# Redesigning a minibinder against a peptide ABC transporter ATP-binding protein

The target was a bacterial peptide ABC transporter ATP-binding protein.

Target sequence: MTNAIQIRDLVKTFGGGRSLFGRKANEVQAVRGISLDLKRGETLGIVGESGSGKSTLARMLVGLEHPTSGTMLIDNKPWADLAASGSRAFGRTIQYVFQDPVASLNPRKTIGDILDVPLRLLCSYDSTKRALRKRELIDAVQMPLDTLERYPHEFSGGQAQRIAIARALAAEASILVLDEPVSALDVSVQAQMLLLLQQLRDDLALSYIFISHDLAVVESISDRVAVMYLGEVVETGPAAKLFANPQHDYTRSLIASAPRLSATDSAA

Starting binder sequence: DDDDDDDDDDEDEEELEEAAEELQDKFFDYLDGEVDVDELKEAYDAFKEAFDKSSGSYDSDKDQGVQANYFLIQDIIN

Backbone model:
């Protein structure tokens, strides 16, 4: 069992399909037949510019958006069968961590109460087990124990993101879809967050889909990379090889224009 | 400057954002016992309608809170 996720010929089309004859005449082909694998214990980085289809892929993985065609397997089971068997089983397999951590956190509850929800609803843990798990989760994301008694607004963006990761881990999922998880953070906080994610992956045997527009970030955390352009995967392979010797013209262009190398400013 | 290539989708994105916020609020209210499951499902249905209507905004981040809570919401209403 080497794959956590297998995607084959996945397509998502908007506007021209079965449901919206009057709204738009034009079809949007957001995902145009992609095939990708995520191996267990691996980080697959997905890079591309706005409009590349990355967010549509993430939405399909969490079940919010339905594929037009193609297949996805999660832990060697059809995605559709897993989704139909119940959201509890599905949510205990895959969890989503996104750019704005505060958006998912109930502002009127303590962190302890927030973590209690997935532990009770998805895991069906009793109060003794939930108390133990909350302590373990806070320790795992390197936050003080008194975090459990505080509210989301009392934390910085980086701390809130650690809490959001703890919440995702509370579901006991082994696969995390990380959608721009550091892009709203200061550079120094980004580095700390990436180290935490790497430690958690190794300690808990997690598998990551890591979505970002920042090539340096993706290079630092990914085992393999898929470059998305206009709904297609134009290049994929081991991260070190792909960044050292890109084969596709788009990949070369993307690497050459990386934001941290804004050499064009020096010409002025 | 802002991304100006999405001007024609602003109304649909604004509607999606409002529906997503409403669904999140109803979900939190449900957990507090302040609304019942039918009210939560009604907010979910309204969100899905707005989400489906905004198909041209597939690269939007207006529904991230709902995405993070999606499995919990689905577990409750199903």
């Amino acid at each position: 069992m080497t794959n956590a996720i297998q995607i084959r010929d996945l397509v998502k089309t908007f506007g021209g399909g079965r449901s919206l004859f009057g709204r738009k005449a034009n079809e949007v082909q957001a995902v145009r037949g992609i095939s990708l694998d995520l191996k267990r214990g691996e980080t697959l980085g997905i890079v591309g510019e706005s409009g590349s289809g990355k967010s549509t892929l993430a939405r399909m993985l969490v079940g919010l958006e339905h594929p037009t065609s193609g297949t996805m397997l999660i832990d060697n089971k059809p995605w559709a069968d897993l989704a139909a068997s119940g959201s509890r089983a599905f949510g205990r397999t895959i969890q989503y961590v996104f750019q704005d951590p505060v958006a998912s956190l109930n502002p009127r509850k303590t962190i302890g109460d927030i973590l209690d929800v997935p532990l009770r609803l998805l895991c069906s843990y009793d109060s003794t087990k939930r108390a133990l798990r909350k302590r373990e989760l806070i320790d795992a994301v390197q936050m003080p124990l008194d975090t459990l008694e505080r509210y989301p607004h009392e934390f910085s963006g980086g701390q809130a993101q650690r809490i959001a990761i703890a919440r995702a881990l509370a579901a006991e999922a082994s696969i995390l879809v990380l959608d721009e998880p550091v892009s709203a953070l200061d550079v120094s906080v980004q580095a700390q967050m990436l180290l935490l994610l790497q430690q958690l992956r190794d300690d808990l045997a997690l598998s990551y889909i890591f979505i970002s527009h920042d090539l340096a970030v993706v290079e630092s955390i990914s085992d393999r990379v898929a470059v998305m352009y206009l709904g297609e995967v134009v290049e994929t392979g081991p991260a070190a090889k792909l960044f050292a010797n890109p084969q596709h013209d788009y990949t070369r262009s993307l690497i050459a224009s990386a934001p941290r190398l804004s050499a064009t400013d020096s010409a002025a | 400057d802002d991304d100006d290539d999405d001007d024609d989708d602003d109304e649909d994105e604004e509607e999606l954002e409002e529906a997503a916020e409403e669904l999140q609020d109803k979900f939190f209210d449900y957990l507090d016992g302040e609304v019942d499951v039918d009210e939560l499902k009604e907010a979910y249905d309204a969100f899905k309608e707005a989400f489906d209507k905004s198909s041209g905004s597939y690269d939007s981040d207006k529904d991230q809170g709902v995405q993070a809570n999606y499995f919990l919401i689905q577990d409750i209403i199903n």

All structures and effects on binding described here were computed, and none has been tested by experiment.

## Variant 1: F51W, F71Y and I76V

In the starting binder, F51 on helix 2 lay against target R59, L64 and E65. On helix 3, F71 nestled among target V62, F90, G91 and I94, while I76 grazed target L121.

The variant ranked higher and became the parent, the design on which further substitutions were made. Y71 gained hydrogen bonds to the target backbone at V62 and I94, W51 hydrogen-bonded to target E65, and V76 settled against target L121, although some polar contacts elsewhere were lost. Tyrosine plausibly suited its pocket by adding a hydroxyl to a ring that already fitted, but its contribution was not isolated.

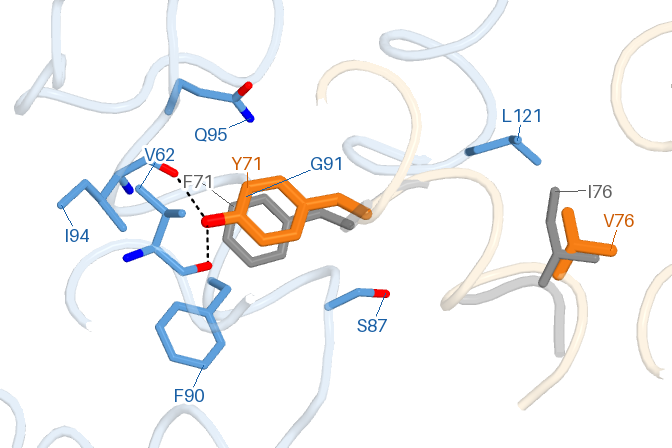
F71Y and I76V near target V62, I94 and L121, with old side chains gray, new ones orange and target residues blue. Each close-up shows one of several predicted models, with close polar atoms joined by dashes; the text follows the consensus of the predictions, so the two can differ.

## Variant 2: W51Y, G65A and D75A

The parent's W51 touched target R59 and E65. On helix 3, G65 sat just within reach of target A103 and S104, and D75 formed a salt bridge with target R88.

This combination scored below the parent and was dropped. Y51 hydrogen-bonded to target R59 and E65, and A65 met target A103 and S104. However, A75 could not keep the salt bridge, and binder Q64 and Y71 lost hydrogen bonds. The added methyl at position 65 may have nudged helix 3 out of place.

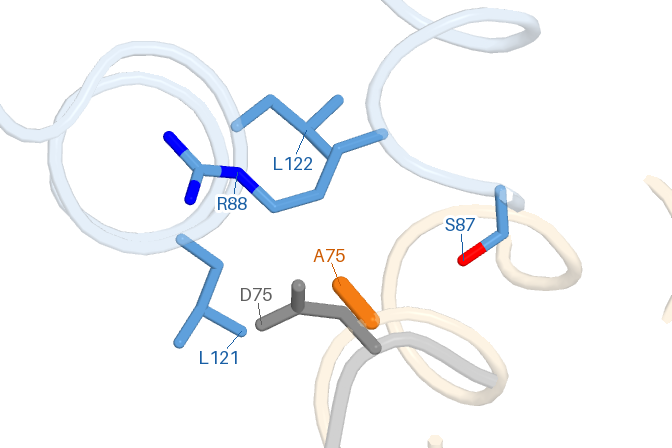
D75A beside target S87, R88, L121 and L122.

## Variant 3: Q24F, Q64K and G65V

Binder Q24, on helix 1, hydrogen-bonded to the backbone of target A103. Q64, on helix 3, did likewise with target Q99 and D100 while resting on F98. Binder G65 lay near target A103 and S104.

The variant ranked far lower, and the parent was kept. No reliable binding arrangement emerged, so new contacts could not be assigned. Possible causes were the loss of glutamine amides, which pair well with exposed backbone, and crowding by valine.

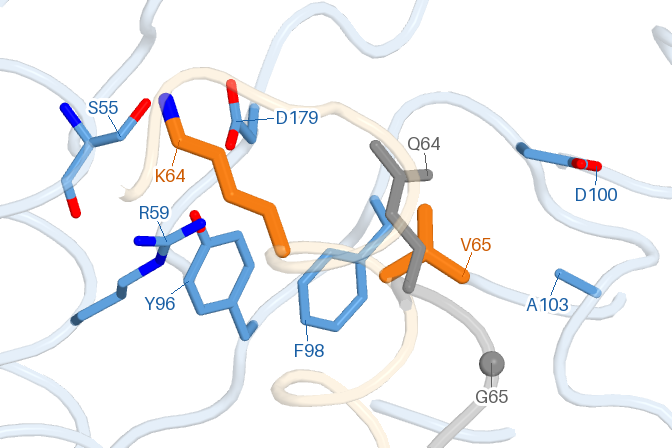
Q64K and G65V, laid onto the parent's pose, near target F98, D100 and A103.

## Variant 4: D7Q, Q67L and Y70K

Binder D7, on helix 1, had no lasting target contact. On helix 3, Q67 leaned on target L64 and F98, and Y70 also covered that leucine.

The modelled interface deteriorated, so the parent stayed. L67 and K70 kept those packing partners, K70 added a hydrogen bond to the backbone of target G63, and Q7 remained unengaged. Binder Y71, however, lost its bond to target I94. Small shifts along helix 3 may have outweighed the local gain.

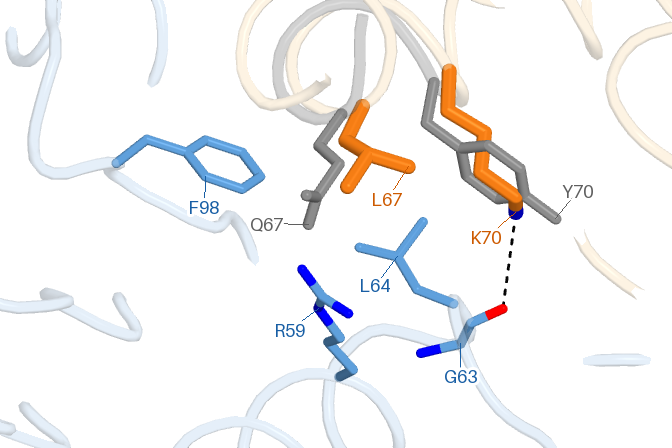
Q67L and Y70K with target G63, L64 and F98.

## Variant 5: D3E, L31F and N69G

Binder D3, in the N-terminal loop, had no steady partner, whereas L31 on helix 1 touched target V117. N69, on helix 3, hydrogen-bonded to target R167 and the backbone of target S104.

The result was expected to be a much weaker binder and was discarded. It could not be placed on the target with confidence. Glycine removed the bonding amide and tends to destabilize helices, though the bulkier F31 could also have been responsible.

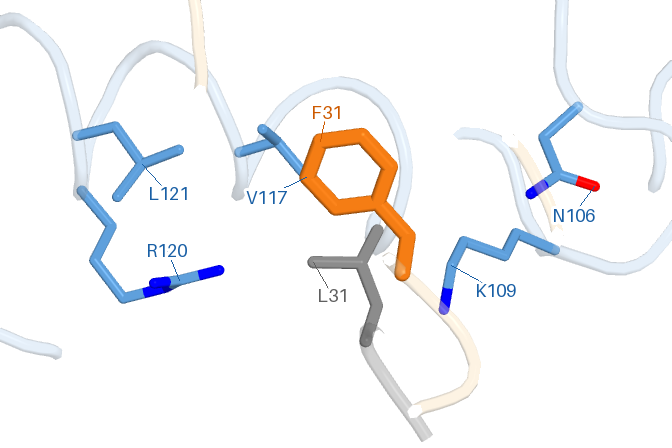
L31F near target V117, R120 and L121.

## Variant 6: L31I, Y71S and L72E

Binder L31 contacted target V117, and Y71 filled the pocket around target V62, F90 and I94. Its neighbour L72 covered a hydrophobic patch formed by target V117, P118, L121 and L122.

This variant scored far below the parent and was set aside. I31 still reached target V117, but S71 gave up most of the pocket. E72 formed a salt bridge with target R167 while remaining against nonpolar side chains. That bridge probably could not repay the combined cost of emptying a pocket and partly burying a charge.

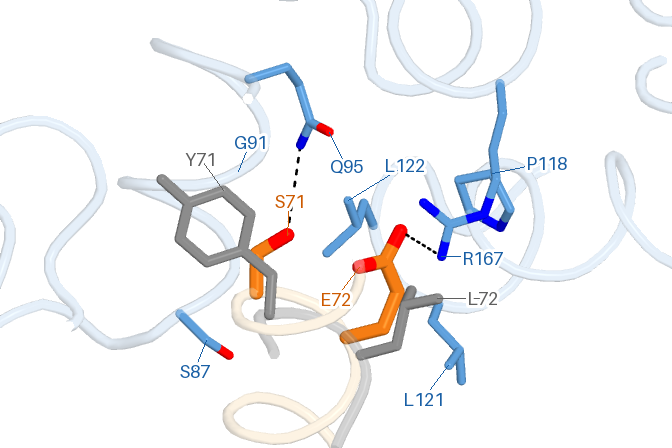
Y71S and L72E among target G91, L121, L122 and R167.

## Variant 7: Q74R, D75V and N78E

Near the end of helix 3, binder Q74 brushed target S87, and D75 paired with target R88. The binder's terminal N78 had no consistent contact.

The modelled interface improved, making this the new parent. V75 traded the salt bridge for packing against target S87, R88 and L121. E78 hydrogen-bonded to the side chain and backbone of target S87, which R74 only skimmed. Exposed salt bridges often contribute little because water competes for both charges, so nonpolar contact and an anchored terminus may have been worth more.

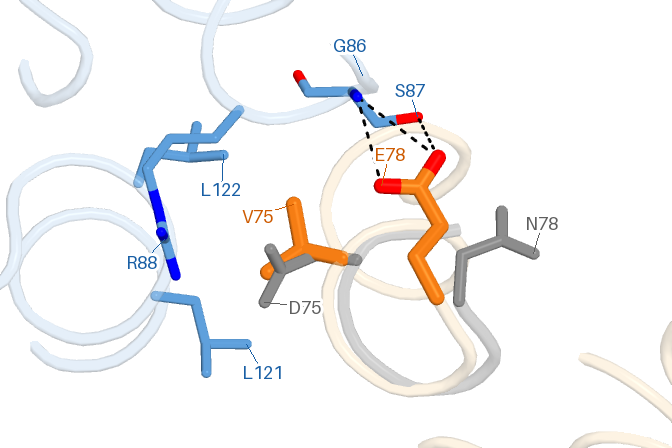
D75V and N78E beside target S87, R88 and L121.

## Variant 8: W51E, S55L and Y70M

Binder W51 rested on target R59 and E65, hydrogen-bonding to the latter and to the backbone of target L64. The binder's loop residue S55 grazed target F14, and its Y70 lay on target L64.

The variant scored above the parent and replaced it. M70 retained contact with target L64, while L55 lightly touched target F14, G15 and R18. E51 sat close to the like-charged target E65, so the direct contacts did not explain the gain. An indirect effect was possible, since binder Y58 now lay against target F14, V28 and A30.

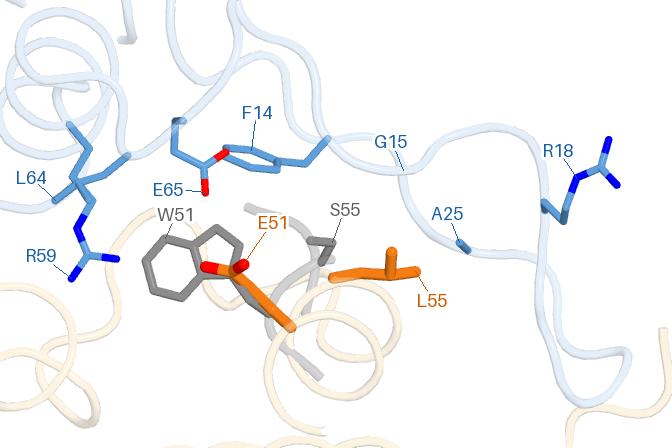
W51E and S55L near target F14, R18, R59 and E65.

## Variant 9: D52A, D63V and Q67Y

Binder D52, on helix 2, had no regular partner. D63, in the loop before helix 3, formed a salt bridge with target R59, and Q67 touched target L64 and F98.

The ranking was essentially unchanged, and the parent was retained. Neither A52 nor V63 engaged the target, but Y67 extended its packing to target R59. Binder Y58 also shifted to that arginine, leaving its previous patch. The new contacts may have roughly offset the losses.

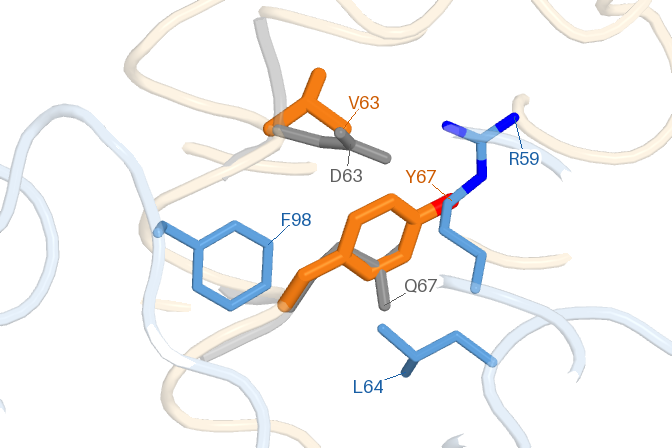
Q67Y and D63V with target R59, L64 and F98.

## Variant 10: E21K, D59I and D61R

Neither binder E21, on helix 1, nor D61, in the loop, held a target contact. Nearby D59 only brushed target S50, G51 and S55.

This variant scored about level with the parent and was not carried forward. I59 lay against target R59, R61 formed a salt bridge with target D179, and K21 remained free. The added contacts brought no clear benefit, perhaps because fixing a loop in place and stripping water from charges both cost energy.

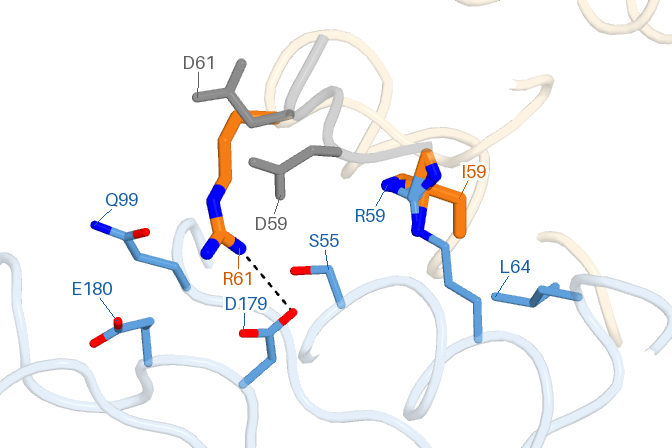
D59I and D61R near target R59 and D179, with the parent laid onto the new pose.

## Variant 11: E51P, D63N and N69T

In the parent, E51 sat near target E65, D63 paired with target R59, and N69 linked target S104 and R167 through hydrogen bonds.

A far lower ranking left the parent in place. The complex was too uncertain for its contacts to be read. Proline may have disrupted helix 2, and the shorter, branched threonine may have missed asparagine's partners. Losing the charge at position 63 seemed a less likely cause, since variant 9 had tolerated that.

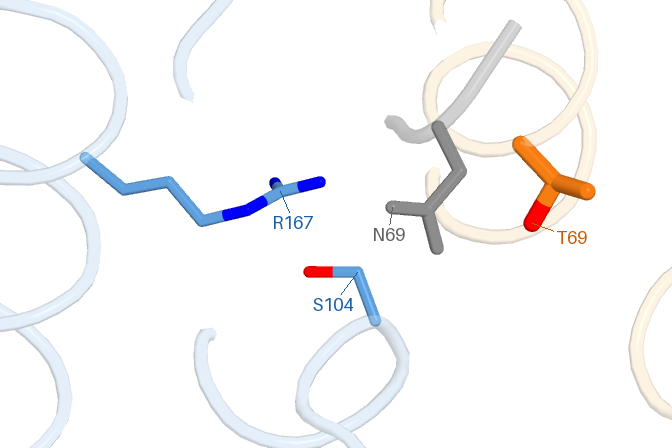
N69T, laid onto the parent's pose, beside target S104 and R167.

## Variant 12: D1G, D3G and V76I

Binder D1 and D3 had no stable contacts, while V76, here returned to its starting identity, touched target L121.

Predicted binding stayed about the same, and the parent was kept. I76 also rested on target L121, and neither glycine engaged the target. Either branched side chain apparently served here, suggesting that I76V had not been the main source of the gain in variant 1.

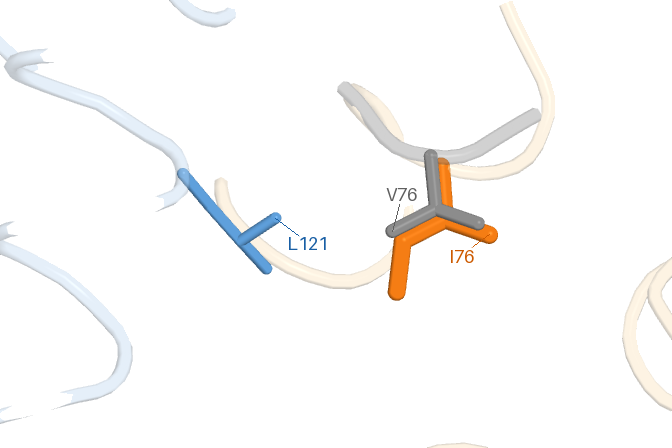
V76I beside target L121.

## Variant 13: L31F, Y58F and N69K

Binder L31 met target V117, Y58 covered target F14, V28 and A30, and N69 bonded to target S104 and R167.

The modelled interface deteriorated sharply, and the variant was dropped. The binder adopted a different pose, with F31 against target F98, A103 and S104, K69 against target L64, and F58 disengaged. Every variant replacing N69 had fared much worse, suggesting that its amide helped position the binder. Each also carried L31F or E51P, however, so the blame could not be separated.

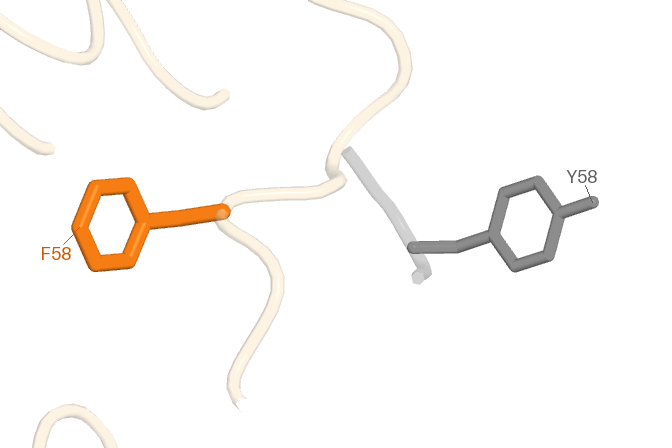
Y58F, with the parent laid onto the new pose and no target residue close enough to be drawn.

## Variant 14: D29E, L72I and V76L

Binder D29, on helix 1, formed a salt bridge with target R108. L72 sat against target P118, L121 and L122, and V76 also touched target L121.

Although chemically conservative, these substitutions scored far below the parent and were not kept. E29 lost the salt bridge, while I72 and L76 kept their packing partners and I72 also reached target V117. The contacts did not readily explain so large a drop. Altered branching may have strained the fit of helix 3.

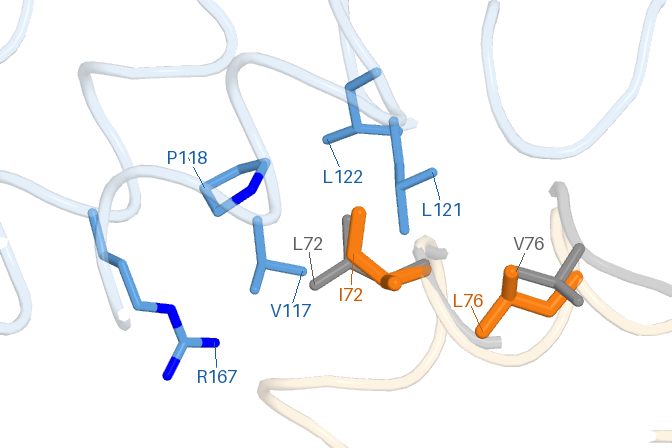
L72I and V76L against target V117, P118, L121 and L122.

## The final design

Variant 8 was the best overall and was expected to be a far stronger binder than the starting design. It carried F51E (by way of tryptophan), S55L, Y70M, F71Y, Q74R, D75V, I76V and N78E, and its interface was predicted with confidence.

Final binder sequence: DDDDDDDDDDEDEEELEEAAEELQDKFFDYLDGEVDVDELKEAYDAFKEAEDKSLGSYDSDKDQGVQANMYLIRVVIE

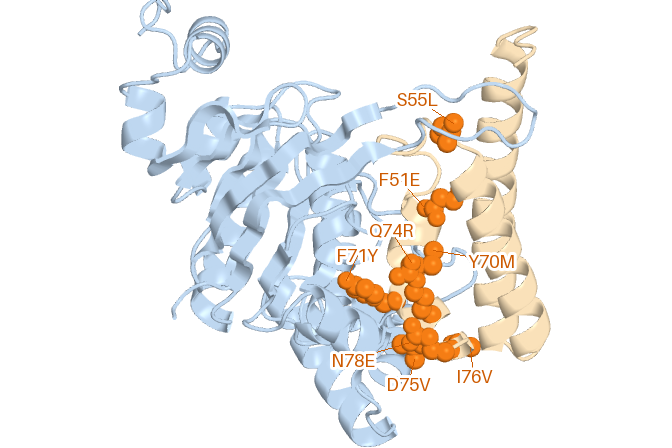
The final complex, with the target pale blue, the binder pale orange and side chains that differ from the start as orange spheres.

## What this target wants from a binder

The predictions favored an interface centred on binder helix 3, although grouped substitutions left each residue's role an inference. Tyrosine at position 71 suited the pocket, filling it while bonding to the backbone of target V62 and I94. Leucine at 72, valine at 75 and valine or isoleucine at 76 suited the surface around target L121 and R88, with glutamate at 78 reaching target S87. The amides of binder Q24, Q64 and N69 matched exposed target backbone at A103, D100 and S104, respectively, and N69 also engaged target R167.

Around this core, the favored designs kept binder L31 on target V117 and binder D29 and D32 opposite target R108 and K109. The best also placed binder Y58 against target F14. Binder positions 51 and 70 accepted some quite different side chains, while extra contacts from positions 59 and 61 brought no evident advantage.

The predictions disfavored combinations that replaced the binder's anchoring amides, shrank Y71, put charge or different branching at 72, enlarged G65 or L31, or introduced proline into helix 2.